Biochemist: The target is the DRBM domain-containing protein from Tulasnella sp. JGI-2019a.

Its sequence, possibly a single domain: MPQADGFIQLIIPLTLLVTQPRWFTQVHNFAKRRWIDIHVVNVPEGPRHAEVWTSTIIIRDVRTDALVQCAGSMHSATGATKRSAQDAASYLALVALGVTQ

The starting minibinder: SMFERLKKELGKIYENYKEYVDEESRKKIEEVLRNSKDAAELLEKFVEEMGEALEDYSPEVRNRYLRELREVLQRLAQ

Co-folded model of the target and the binder:
Amino acid sequence: MPQADGFIQLIIPLTLLVTQPRWFTQVHNFAKRRWIDIHVVNVPEGPRHAEVWTSTIIIRDVRTDALVQCAGSMHSATGATKRSAQDAASYLALVALGVTQ
Amino acid sequence: SMFERLKKELGKIYENYKEYVDEESRKKIEEVLRNSKDAAELLEKFVEEMGEALEDYSPEVRNRYLRELREVLQRLAQ
Repeated sequence: MPQADGFIQLIIPLTLLVTQPRWFTQVHNFAKRRWIDIHVVNVPEGPRHAEVWTSTIIIRDVRTDALVQCAGSMHSATGATKRSAQDAASYLALVALGVTQ
Repeated sequence: SMFERLKKELGKIYENYKEYVDEESRKKIEEVLRNSKDAAELLEKFVEEMGEALEDYSPEVRNRYLRELREVLQRLAQ
């Protein structure tokens, strides 16, 4: 018979699978809710088997007075994949927008 | 401004690679540098047009351009 302790330990891995939305999804949703116009440019560099991706997020327009100082800013990061570079750049944008630290 | 700084830096990159770019592509890239309305339009169009213009060249040429572009973006982004 499995012990209650073993069942609880299996539950712990399942709760770790419950993750927050990606930083990229979060910045997109925040921008939509707050009427912020963002733009993303992704650029790969290097050989296909060892690419380095640079993702740049540009905050083009901000309609909310509290965030108007963020208009025109660029936030750039690199990653081994397009996804990881986008998420890193999105985190930087969210920090600049005051959404996270 | 970020837009003017980006335009200046991308212009420098373009001048370094202009000899690799055919006449039609040069006209398009120069129009992008001259006529883009903001940083987002400028960066997106510049990357697109330069990527197409250099697509047929060696990986050494293409990757050197891309490294210079990355360094500009990292330096300007804060």

Structural biologist: All structures and binding outcomes here are computed predictions, with no measurements behind them.

Biochemist: What does L76→F do, in the binder's fourth helix?

Structural biologist: Predicted binding is much weaker. L76 only grazes target M74, and with phenylalanine the model cannot place the binder reliably. The ring may be too bulky there. The starting design remains the baseline.

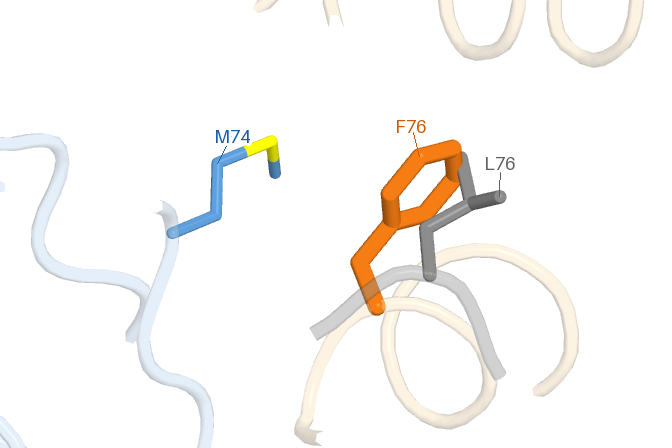
L76→F beside target M74, with the old side chain gray, the new one orange and target residues blue. Only one of the repeated predictions is pictured each time, with dashes for its possible hydrogen bonds; a bond that most other predictions lack is treated as absent in the text.

Biochemist: And V61→A, early in that helix?

Structural biologist: Predicted binding is essentially unchanged, so the baseline keeps valine. Neither side chain consistently reaches the target. Binder R70 loses its contact with target T78, at no evident cost.

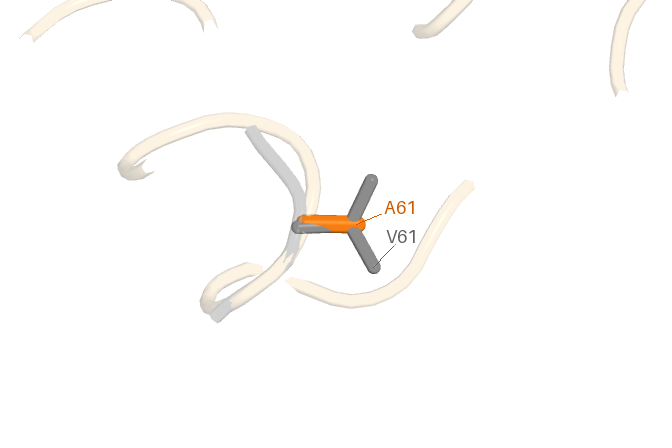
V61→A, with no target residue near enough to draw.

Biochemist: What about A40→Y + N63→Q, in the third and fourth helices?

Structural biologist: That mutant is far less likely to bind, by the model. In the baseline, A40 nestles against target H39, I58 and R60, while N63 touches target G46 and hydrogen-bonds to its backbone. The mutant yields no dependable complex. Tyrosine could overfill alanine's space, though this pair cannot separate the two effects.

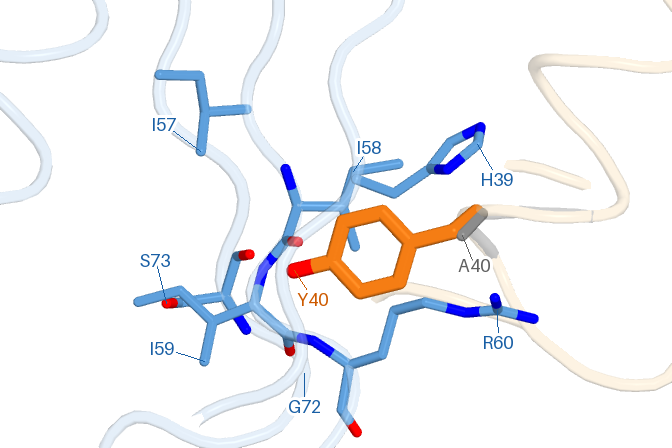
A40→Y overlaid on the earlier design's pose, near target H39, I58 and R60.

Biochemist: How does R70→K fare, in the fourth helix?

Structural biologist: It is predicted to bind more weakly. R70 forms a salt bridge with target E45 and leans on target T78, whereas the lysine mutant has no trustworthy placement. Positive charge alone seems insufficient; arginine's reach and broad guanidinium group may matter too.

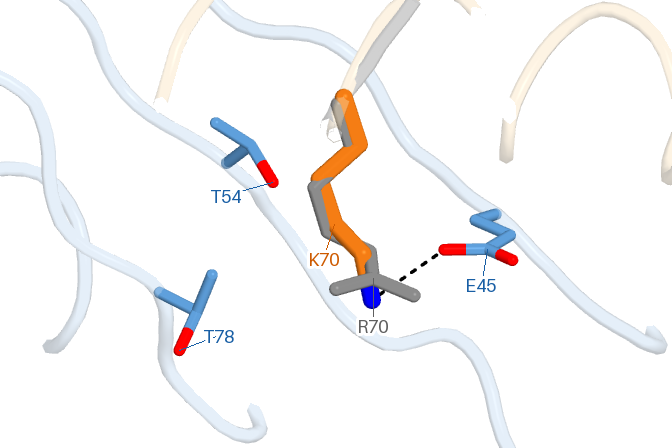
R70→K with target E45, T54 and T78.

Biochemist: A turn further along, what comes of Q74→M?

Structural biologist: Predicted binding is stronger, and this becomes the baseline. Glutamine merely brushes target T78, but methionine lies across target S76, A77 and T78. Its flexible, nonpolar chain plausibly fits that strand better. Binder L73 also gains contact with target T54 and a hydrogen bond from its own backbone to target S76, while binder Q78 bonds backbone to backbone with target M74.

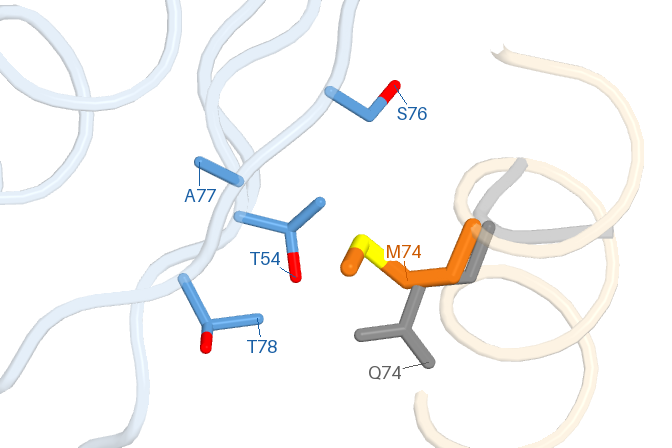
Q74→M with target T54, S76, A77 and T78.

Biochemist: And M74→R, at that same binder position?

Structural biologist: By the model, binding becomes far less likely. Methionine's fit along target S76 to T78 gives way to an uncertain complex. Arginine is also long, but its charge probably finds no partner on this uncharged stretch. Methionine stays.

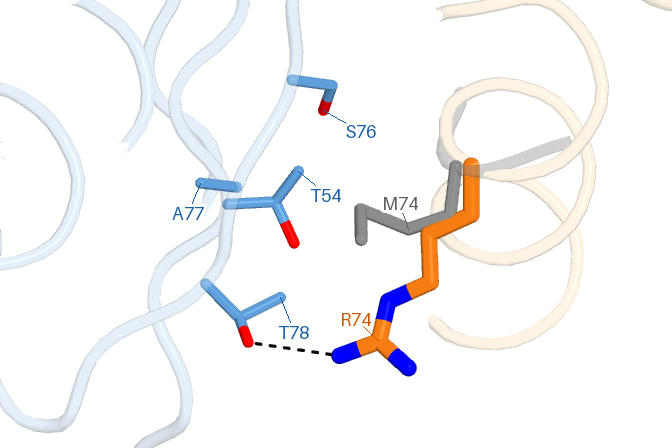
Binder M74→R with target T54, S76, A77 and T78.

Biochemist: What happens with A77→S, in the binder's tail?

Structural biologist: It is predicted to bind much more tightly, and serine joins the baseline. Alanine rests against target M74, H75 and S76. Serine keeps the latter two contacts and adds a hydrogen bond to the backbone of target S76, while binder Q78 now meets target S73. A small polar residue seems well suited to satisfying this strand's backbone.

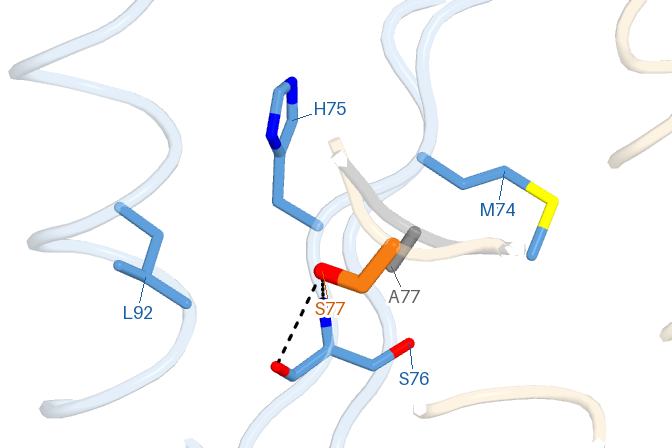
A77→S with target M74, H75, S76 and L92.

Biochemist: How about N63→Q + Y65→F, both in the fourth helix?

Structural biologist: The mutant is more likely to bind, by the model, and both substitutions carry forward. In the baseline, N63 by now only hydrogen-bonds to the backbone of target G46; the longer glutamine keeps that bond and also presses against the glycine. Position 65 has no lasting target contact either way, and neither substitution can take sole credit. Since glutamine is tolerated here, A40→Y looks the likelier cause of the earlier loss.

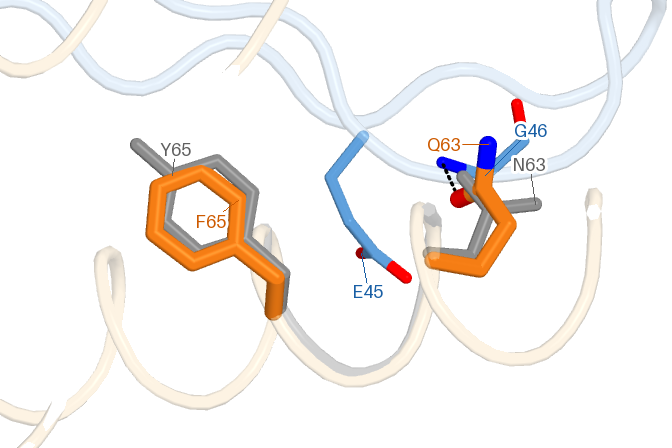
N63→Q + Y65→F with target E45 and G46.

Biochemist: How does L43→S + L69→F fare, in the third and fourth helices?

Structural biologist: It is predicted to bind far more weakly and is not kept. L43 covers target V41, T56 and I58, L69 touches target V43, and the mutant has no credible placement. Serine may be too small and polar for that largely nonpolar patch, or phenylalanine too large for its own site.

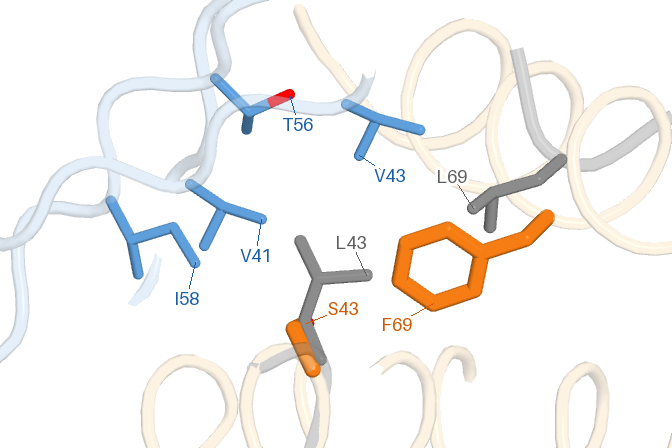
L43→S + L69→F with target V41, V43, T56 and I58.

Biochemist: What of E19→P + Y57→Q + P59→E?

Structural biologist: Predicted binding is stronger, making this the new baseline. The positions lie in the first helix, a loop and the fourth helix, respectively, and none consistently touches the target before or after. Binder R70 trades packing against target V52 for packing against target E45, but the contacts do not really explain the gain.

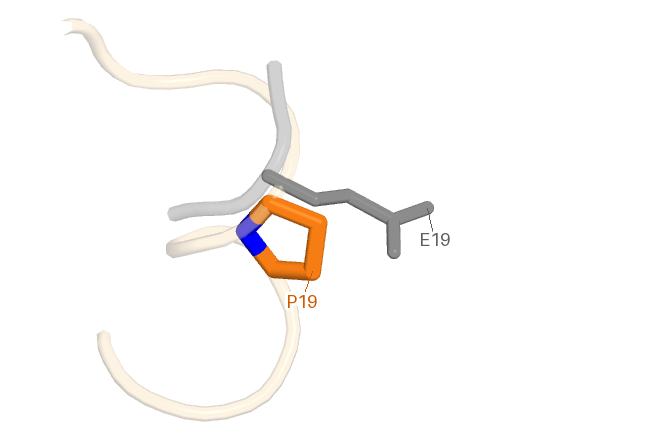
E19→P, with no target residue near enough to draw.

Biochemist: What does L66→F + S77→M give, in the fourth helix and tail?

Structural biologist: Much weaker predicted binding. L66 lies against target E45, and phenylalanine adds target V43. Methionine touches target S76 and L92 but loses serine's hydrogen bond. Binder Q63 also loses its bond to target G46, and binder A39 and L43 leave target I58. The added bulk may shift the binder, though either substitution could be responsible.

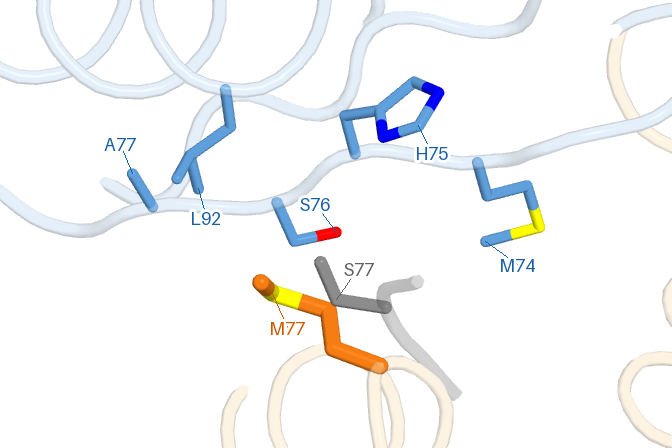
S77→M with target M74, H75, S76, A77 and L92.

Biochemist: And L73→Q, in the fourth helix?

Structural biologist: The model makes that mutant far less likely to bind. L73 sits against target T54, with its backbone bonded to target S76, and glutamine leaves no convincing bound arrangement. Glutamine has the same backbone to offer, so the loss probably reflects a need for leucine's nonpolar side chain.

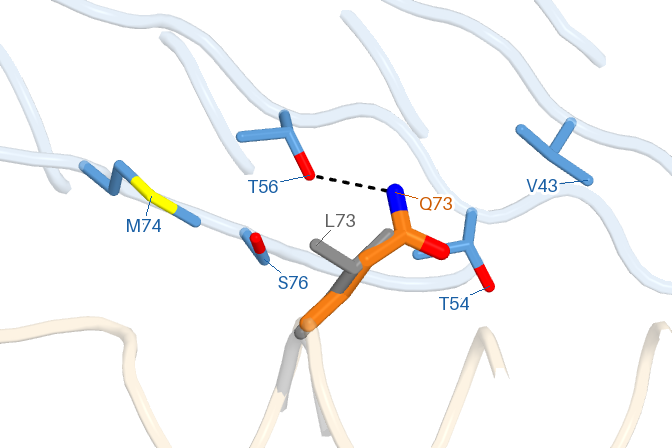
L73→Q with target V43, T54, T56, M74 and S76.

Biochemist: What about V47→I + L66→F + M74→I, across the third and fourth helices?

Structural biologist: It is predicted to bind more weakly. V47 rests on target V43, whereas isoleucine only skims target V41 and V43. F66 again reaches target V43 and E45, and I74 retains methionine's partners. Elsewhere, binder L43, R70 and Q78 lose packing against target I58, E45 and S73, respectively. All the substitutions stay hydrophobic, which suggests shape matters, but none is isolated.

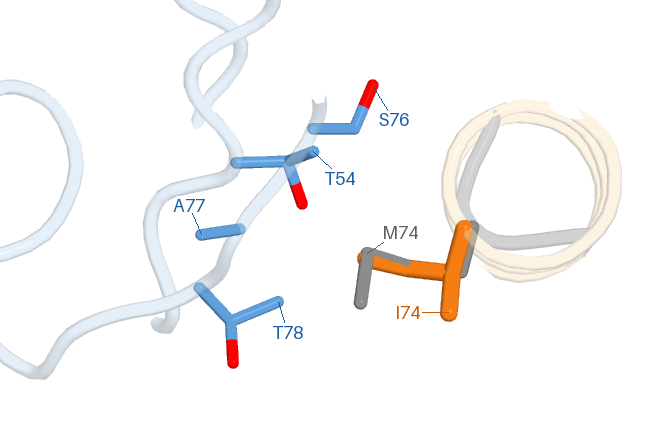
Binder M74→I with target T54, S76, A77 and T78.

Biochemist: How does L66→F + M74→K + Q78→Y turn out?

Structural biologist: Predicted binding is far weaker. F66 meets target V43 and P44 instead of E45, and lysine abandons methionine's hold on target S76 to T78. At the binder's end, Y78 keeps glutamine's contacts and adds target H75. Binder R62 also approaches the similarly charged target R48. Lysine is a plausible culprit given the arginine result at position 74, but the others may contribute.

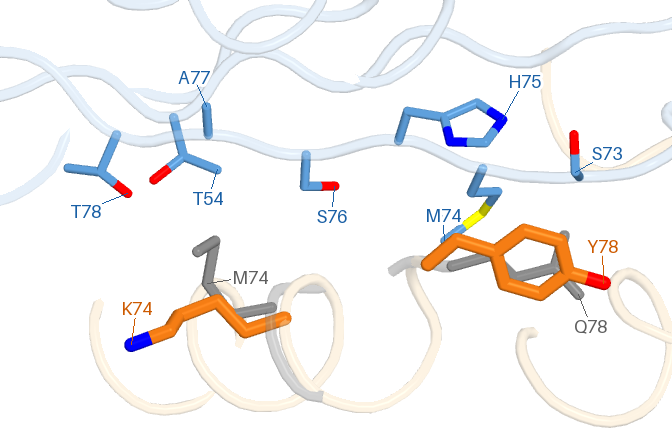
Binder Q78→Y + M74→K with target T54 and S73 through T78.

Biochemist: What follows from L69→G, in the fourth helix?

Structural biologist: It is less likely to bind, by the model. Glycine has no side chain to replace leucine against target V43, and binder L73 loses its contacts with target T54 and S76. Glycine's flexibility may also loosen the helix.

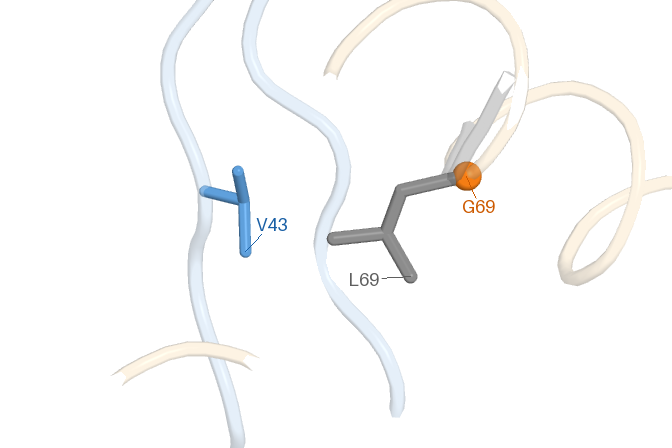
L69→G beside target V43.

Biochemist: And M2→Y + L6→V + L43→G, in the first and third helices?

Structural biologist: That mutant is predicted to bind much more weakly. In the baseline, M2 and L6 both touch target M74, and L43 covers target V41, T56 and I58. The model finds no reliable fit afterward. Stripping away L43's side chain could suffice, although the first-helix substitutions cannot be cleared.

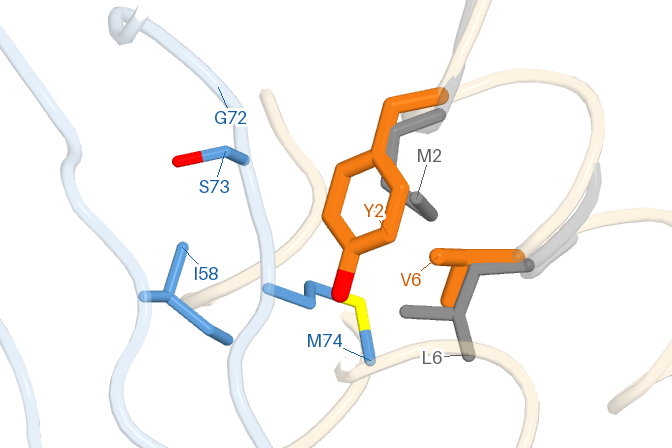
M2→Y + L6→V overlaid on the earlier design's pose, near target I58, G72, S73 and M74.

Biochemist: What does L43→V do by itself?

Structural biologist: Predicted binding is much weaker. Valine still touches target V41 and I58 but no longer reaches target T56. Among other shifts, binder A39 and L73 lose target I58 and T54, respectively. This patch appears to need leucine's length as well as its hydrophobicity.

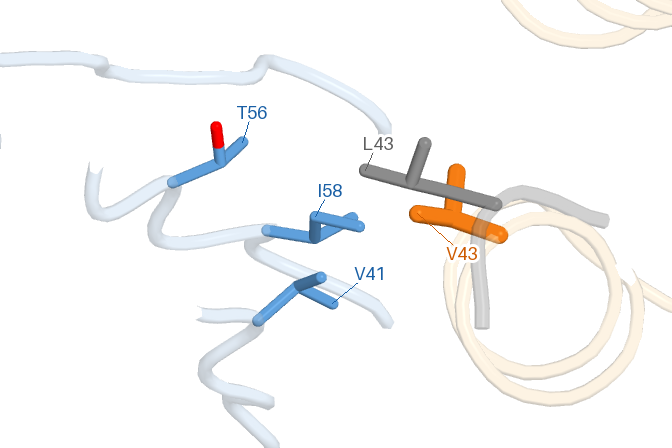
L43→V with target V41, T56 and I58.

Biochemist: And R70→H?

Structural biologist: Binding is far less likely, by the model. Histidine touches target V43, E45 and T54 and hydrogen-bonds to each, through the backbone for V43. Yet the salt bridge to target E45 disappears, and binder Q78 loses target S73 and M74. Shorter and mostly neutral, histidine apparently cannot replace arginine's combination of reach and charge.

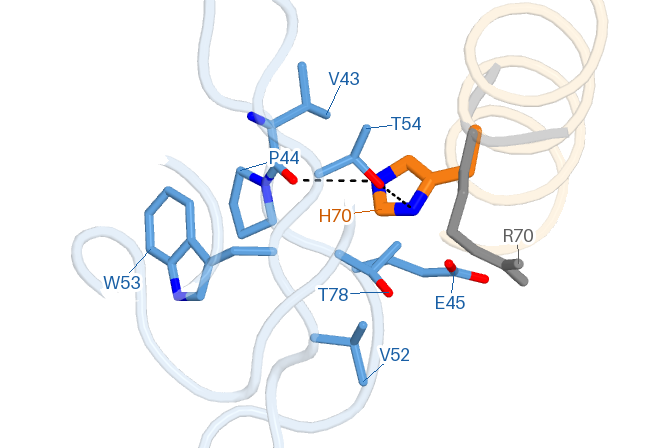
R70→H with target V43, E45, T54 and T78 among the surrounding residues.

Biochemist: Which design comes out best overall?

Structural biologist: The one carrying E19→P + Y57→Q + P59→E + N63→Q + Y65→F + Q74→M + A77→S, which is predicted to bind much more tightly than the start, with a confidently modelled interface.

Its sequence: SMFERLKKELGKIYENYKPYVDEESRKKIEEVLRNSKDAAELLEKFVEEMGEALEDQSEEVRQRFLRELREVLMRLSQ

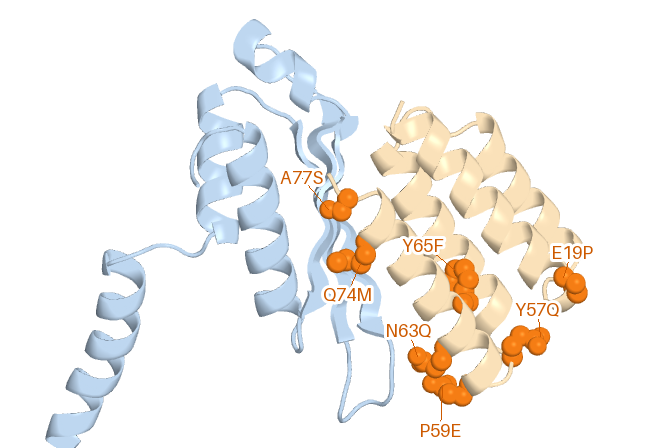
The final complex, with the target pale blue, the binder pale orange and side chains that differ from the start as orange spheres.

Biochemist: So what does this target want from a binder?

Structural biologist: The predictions favor nonpolar side chains fitted to its strands: binder L43 over target V41, T56 and I58, binder V47 and L69 on target V43, binder L73 on target T54, and methionine at binder position 74 along target S76 to T78. Around these, they favor arginine at 70 for target E45, serine at 77 for the backbone of target S76, an amide at 63 for target G46, and probably a small residue at 40. They disfavor shortening L43 or L69, making 73 polar, putting positive charge at 74, replacing R70 with lysine or histidine, and placing phenylalanine at 76.